A minibinder against a Nocardia DUF3558 protein

The target was a DUF3558 domain-containing protein from Nocardia, possibly a single domain of it.

Target sequence: MPDDVITKIGFDPSTRKRGSDMIAEYSFLTCDFWNSNDETLQLDSGNISLDEDKQKYAGKFQSLSINGRDAIQVPQKTEADECAIDMRTKSGYFGVDIIVHTQGQLAGLKPCDHIVEAATALEPTIGKDN

Starting binder, 87 residues: RRLSEDEAKELYEKYSDFFSELFEEADLTTKEGAREFYEKFKNKVKEEEGLSDEQALQLFGVGLRYLLIAPDGMTMSQAKIVVRALQ

Predicted structure:
Amino acid sequence: MPDDVITKIGFDPSTRKRGSDMIAEYSFLTCDFWNSNDETLQLDSGNISLDEDKQKYAGKFQSLSINGRDAIQVPQKTEADECAIDMRTKSGYFGVDIIVHTQGQLAGLKPCDHIVEAATALEPTIGKDN
Amino acid sequence: RRLSEDEAKELYEKYSDFFSELFEEADLTTKEGAREFYEKFKNKVKEEEGLSDEQALQLFGVGLRYLLIAPDGMTMSQAKIVVRALQ
């Protein structure tokens, strides 16, 4: 993930924590970033399809398109101050999560306020044919 | 050798209630609790089915995937803790 894209969406490339998470039938690749506003950006790429993701969050997601790519937005996906956009890929989905921690919450930051902008900036890095 | 897709699915169906009980009891806020969750499942299936370590891990991964797609199942955050505890 290019450093200039991470900076553009308001996160610090120097805080990058990369992980590769694979167990047999389940696999994903993750990167985490942080900023001085006490927010975490989590990027996930794995082999759960967007259709399966929609089933899990039935009634809790909004469909949208990011640069023409099929996607869903899931407010409060796993935590009260988390917002996610999951974008369809050939092998699964590419997830963009923003989590607002205590100091960001006290400062009035909302996790969904800039999630579309973040997903829009990150979508080209997935690849046109993916 | 790895289990075939059909073998893994059939075995998981046999152990799905046990797997769900372990998930409900596990402390998935720590690496130690996540490791214990895996070890209990692994030891059970190795003892009862004679699986290799590779086969037990394969079957565990099938279980994780089912929990991740279930509405009331495992969260992505919990799955990350579990997977990272096993690396």
């Amino acid at each position: 993930m290019p450093d200039d894209v991470i900076t553009k969406i308001g996160f610090d490339p120097s805080t990058r924590k990369r992980g590769s998470d694979m167990i047999a039938e389940y696999s994903f690749l993750t990167c985490d970033f942080w900023n001085s506003n006490d927010e975490t950006l989590q990027l996930d790429s794995g082999n759960i399809s967007l259709d399966e993701d929609k089933q899990k969050y039935a009634g809790k997601f909004q469909s949208l398109s990011i640069n023409g790519r099929d996607a869903i937005q899931v407010p409060q996906k796993t935590e009260a101050d988390e917002c996610a956009i999951d974008m369809r890929t050939k092998s699964g989905y590419f997830g963009v999560d923003i989590i607002v921690h205590t100091q960001g919450q006290l400062a009035g930051l909302k996790p969904c306020d800039h999630i579309v902008e973040a997903a829009t900036a990150l979508e080209p890095t997935i690849g046109k044919d993916n | 050798r790895r289990l075939s897709e059909d073998e893994a699915k059939e075995l998981y169906e046999k152990y799905s209630d046990f797997f769900s009980e372990l998930f409900e009891e596990a402390d998935l806020t720590t690496k130690e609790g996540a490791r214990e969750f895996y070890e209990k499942f692994k030891n059970k299936v190795k003892e009862e089915e004679g699986l290799s370590d590779e086969q037990a891990l394969q079957l565990f991964g099938v279980g994780l995937r089912y929990l991740l797609i279930a509405p009331d199942g495992m969260t992505m955050s919990q799955a990350k803790i579990v997977v990272r505890a096993l690396q």

The target's site spanned a loop around I23 and Y26, strands bearing F28, T30, Q42 and D44, and a helix presenting E52 and K56. The binder approached mainly through helices 3 and 4 and their connecting loop. Nothing was measured in a laboratory: every structure and every effect below was computed.

1. R65L was predicted to bind worse than the starting design. On helix 3, the arginine had formed a salt bridge with target E52 and a hydrogen bond to the backbone of target N47. Leucine can supply neither, which may be why no reliable binding arrangement emerged.

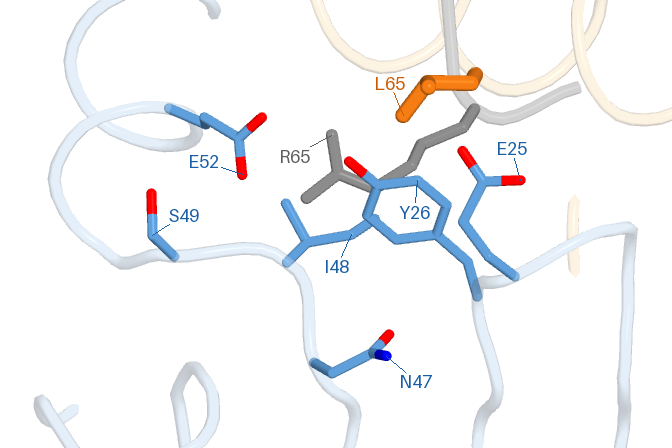
R65L near target N47 and E52, with the old side chain gray, the new one orange and target residues blue. Here and below, any dashes link polar atoms that lie close in one sampled model; the text goes by what most predictions agree on, which may be fewer bonds.

2. V62Y+R65Q+A70P also weakened the modelled interaction, leaving the binder's placement uncertain. V62 had rested against target E25, and loop residue A70 had made a backbone hydrogen bond to target K56. Losing the charge at position 65 again was a plausible cause, though tyrosine's bulk or proline's rigidity could have contributed.

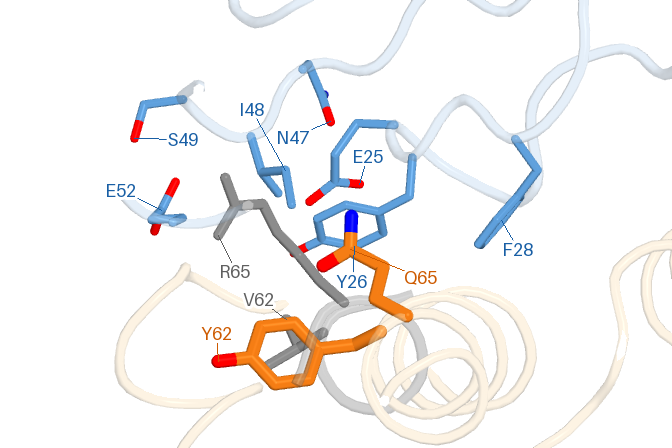
R65Q and V62Y beside target E25, N47 and E52.

3. I69Y was expected to reduce affinity. At the end of helix 3, isoleucine had fitted against target I48 and E52. The mutant could not be placed with confidence, perhaps because the site lacked room for an aromatic ring.

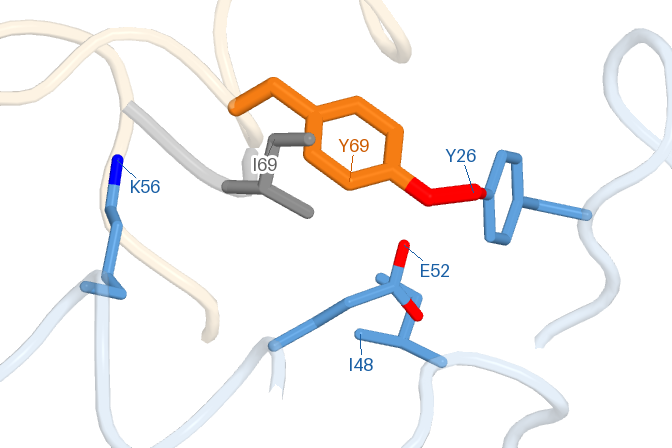
I69Y with target I48, E52 and K56.

4. G61F+V83H was predicted to bind better and became the best design so far. On helix 3, F61 reached target A24 and E25, where glycine had only grazed the loop. On helix 4, H83 exchanged valine's contacts with target D21 and I23 for M22 and Y26, hydrogen bonding to the latter. Binder L64 also settled against that tyrosine. A polar ring seemed to suit this loop, but the mutations' contributions could not be separated.

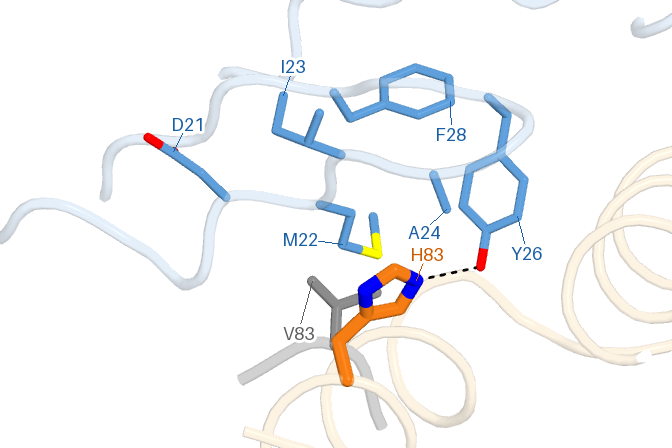
V83H among target D21, M22, I23 and Y26.

5. With R35K+F61G+H83I, the modelled interaction became weaker. Position 35 had no lasting target contact before or after. The binder shifted, G61 gave up the ring's packing, and I83 lay against target D21, I23 and F28, with no hydrogen bond to Y26. This near reversal of round 4 suggested that hydrophobic packing at position 83 might not replace histidine.

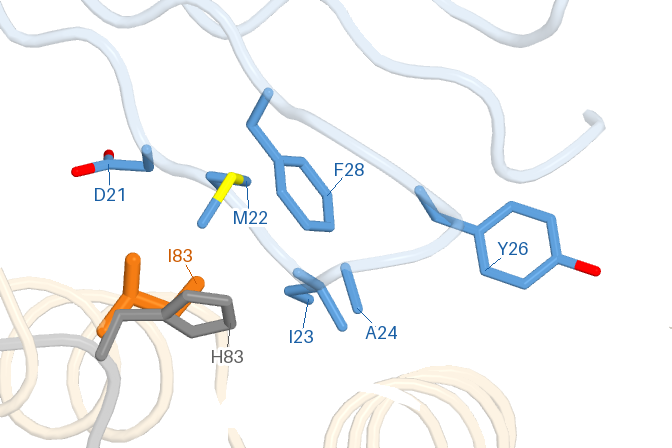
H83I near target D21, I23, Y26 and F28.

6. A70W was predicted to destabilize the complex. This loop position kept its backbone hydrogen bond to target K56, and the large indole found no new partner. The contacts did not explain the decline.

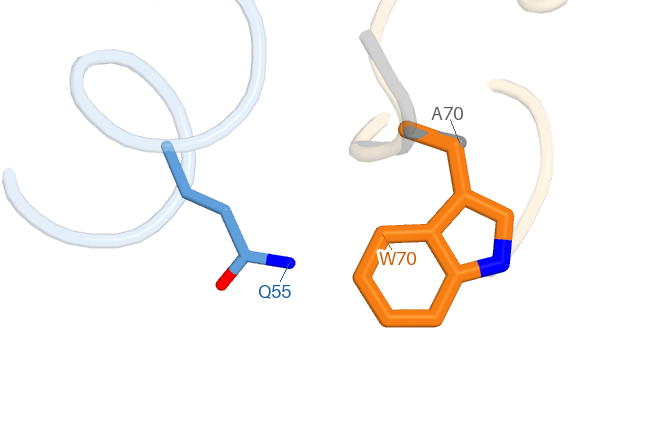
A70W beside target Q55.

7. M76P+H83N was predicted to be severely damaging, and no dependable complex was obtained. M76 had lain against target M22 and F28, while H83 had engaged target M22 and Y26. Proline may have disturbed the start of helix 4, and asparagine lacks histidine's ring for packing.

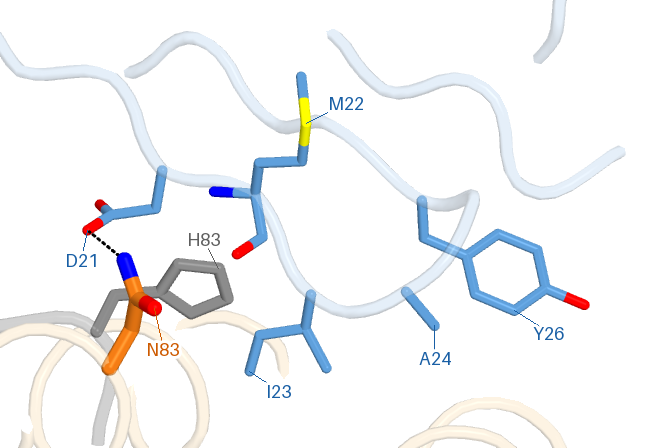
H83N with target M22 and Y26.

8. P71E+A79M was expected to lower affinity. Glutamate only brushed target K56, against which the loop proline had packed. On helix 4, M79 extended beyond alanine's reach to pack against target M22 and Y26, but binder L68 lost contact with that tyrosine and binder L67 lost its backbone bond to target K56. The added packing apparently did not repay these losses.

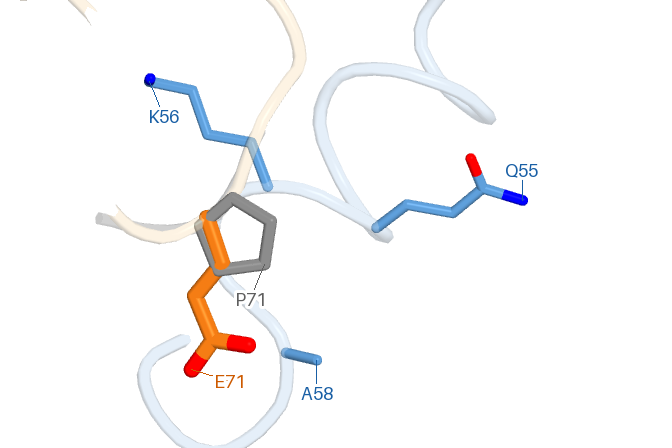
P71E near target Q55, K56 and A58.

9. I69Y+M76V was predicted to bind far worse, without a trustworthy docked structure. The tyrosine had already been unfavorable alone. Valine, short and poorly suited to helices, may have added to the cost by withdrawing methionine's packing against target M22 and F28.

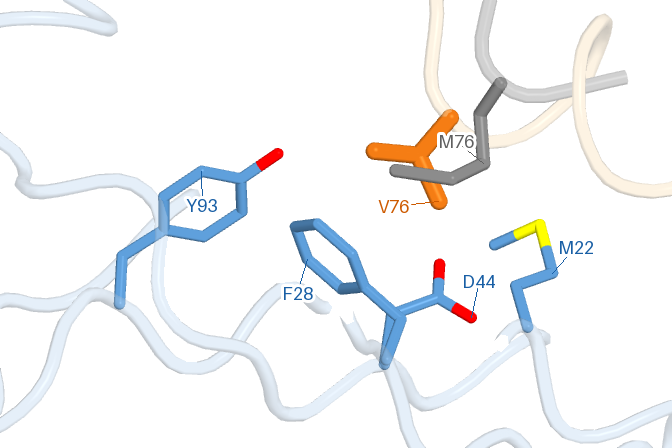
M76V with target M22, F28, D44 and Y93.

10. M76N was predicted to stabilize the complex and was carried forward. Asparagine gave up target M22, stayed against F28 and added a hydrogen bond to Y93, while binder K80 gained contacts with target F28 and Q42. This single mutation suggested that the spot rewarded a compact hydrogen-bonding group over a long hydrophobic one.

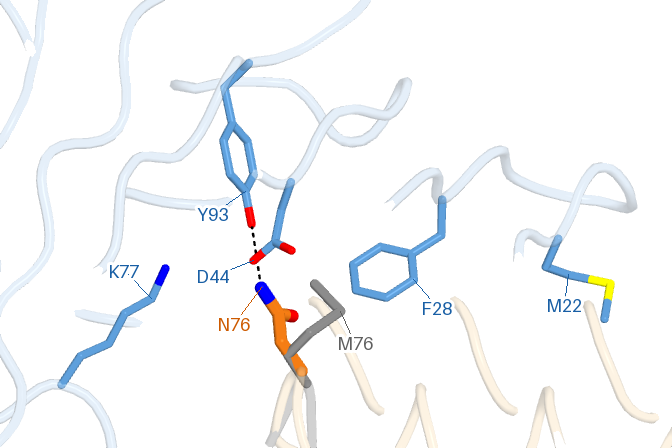
M76N beside target F28, D44 and Y93.

11. I69D+Q87A greatly weakened the modelled interaction and left the binding mode unresolved. Aspartate put a negative charge where isoleucine had met target I48 and E52, probably sacrificing packing and repelling the glutamate. Alanine also removed the terminal glutamine side chain, which had lain near target S20.

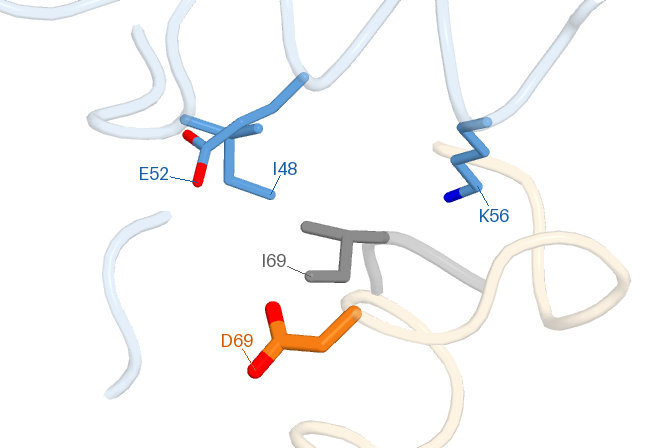
I69D near target I48, E52 and K56.

12. L67Q+K80H was expected to enhance affinity, and both mutations joined the best design so far. Position 67 on helix 3 kept its backbone bond to target K56. On helix 4, lysine's salt bridges with target D32 and D44 became histidine hydrogen bonds, and the ring packed across target T30, D32, Q42, L43 and D44. That broad fit offered the likelier explanation, although neither mutation was tested alone.

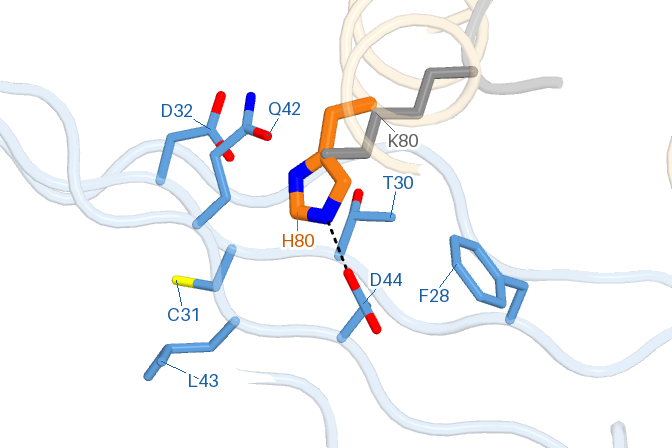
K80H against target T30, D32, Q42 and D44.

13. P71Q was predicted to be highly damaging. Both residues only skimmed target K56, so direct contacts explained little. Elsewhere, despite some new contacts, binder N76 and S77 lost hydrogen bonds to target D44 and Q42, respectively. Proline may have held the loop in a shape that positioned helix 4.

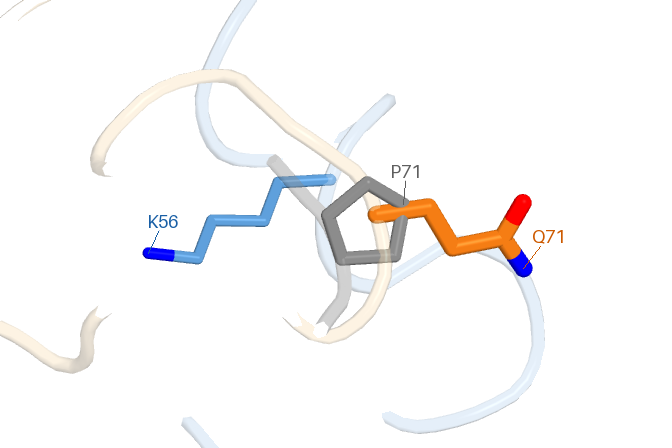
P71Q beside target K56.

14. For L3A+H80Y, predicted binding was much worse. Near the N terminus, L3 had scarcely met target E25. Y80 retained target T30, D32 and Q42 but lost L43 and D44, and binder S77 lost its bond to target Q42. The larger ring probably could not reproduce histidine's fit between the aspartates.

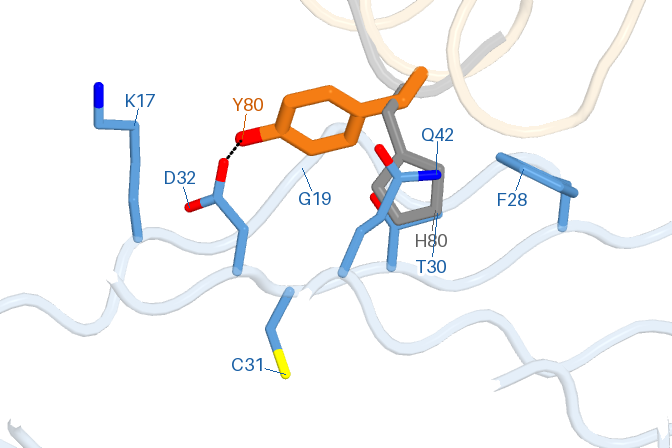
H80Y with target T30, D32 and Q42.

15. Q58E+L68E was predicted to destabilize the complex severely, and no convincing placement remained. On helix 3, Q58 had been marginal, whereas L68 had nestled among target Y26, F28 and I48. Putting a carboxylate into that hydrophobic patch was the likely penalty.

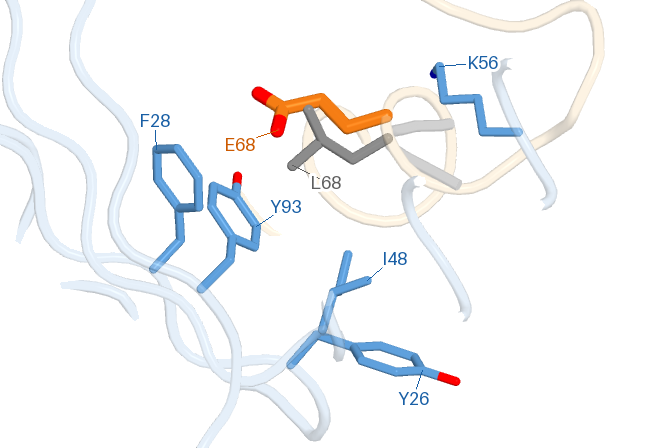
L68E among target Y26, F28 and I48.

16. L57T+H80N was expected to reduce affinity sharply. Position 57 made no persistent target contact in either form. N80 hydrogen bonded to target T30, D32 and Q42 but, like tyrosine, lost L43 and D44. Hydrogen bonding without histidine's reach across the strands appeared insufficient.

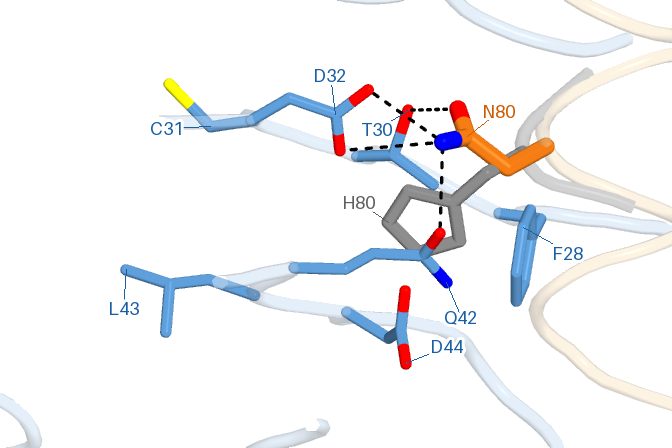
H80N near target T30, D32, Q42 and D44.

17. Q58E+Q87F was predicted to bind worse. E58 gained packing against target M22, and F87 lay against target S20, but glutamine's hydrogen bond to the backbone of target R18 disappeared. Either that loss or the added negative charge near an acidic target loop could have been responsible.

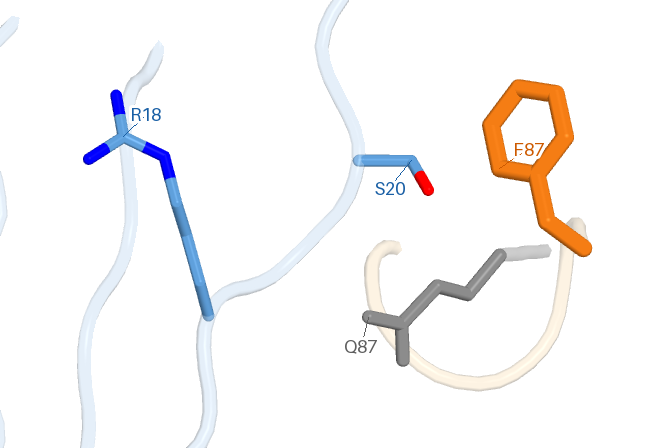
Q87F beside target R18 and S20.

18. K31E+F61G+R84Q was predicted to be advantageous and was kept. On helix 2, E31 formed a salt bridge with target K17, where lysine had had no stable partner. On helix 4, Q84 stayed against target K17 and replaced arginine's salt bridge to target D32 with a hydrogen bond. Both plausibly eased repulsion around the target lysine. G61 surrendered packing against target M22 and Y26, so phenylalanine was dispensable in this combination, though no mutation could be credited individually.

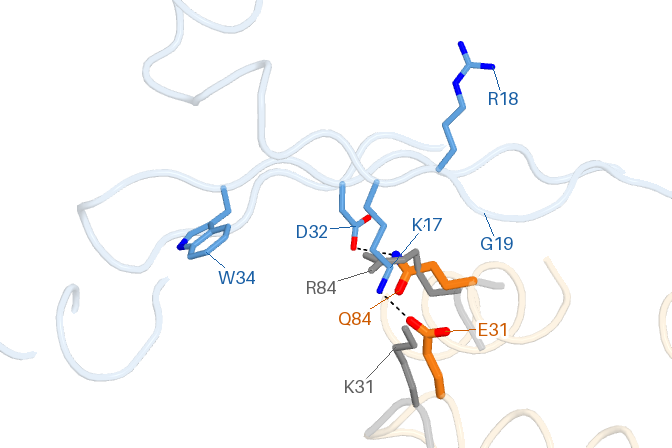
R84Q and K31E with target K17 and D32.

Round 18 gave the best design overall, predicted to bind far better than the start, with a confidently modelled interface. It carried K31E+L67Q+M76N+K80H+V83H+R84Q, position 61 having returned to glycine.

Final binder: RRLSEDEAKELYEKYSDFFSELFEEADLTTEEGAREFYEKFKNKVKEEEGLSDEQALQLFGVGLRYQLIAPDGMTNSQAHIVHQALQ

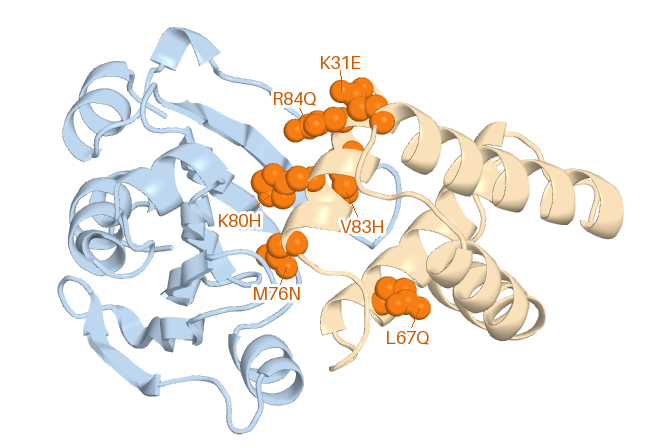
The final complex, with the target pale blue, the binder pale orange and side chains differing from the start as orange spheres.

The predictions favored a binder with a hydrophobic anchor on helix 3 and a polar face on helix 4. On helix 3, aliphatic L68 and I69 together covered target Y26, F28 and I48, while R65 paired with target E52. Backbone groups around the connecting loop held target K56, and proline was preferred at binder position 71.

On helix 4, they favored a small amide at 76 for target D44 and Y93, histidine at 80 to span target D32 and D44, and histidine at 83 to pack and hydrogen bond around target S20, Y26 and F28. Glutamate at 31 and glutamines at 84 and 87 suited the region around target K17 and R18. Of these choices, only N76 was tested in isolation.

The predictions argued against removing the binder's arginine at 65, placing bulky aromatics at 69 or 70, or replacing P71. Combined mutations also warned against acids at 68 or 69, and against exchanging the histidines for side chains that reproduced only part of their packing and hydrogen bonding.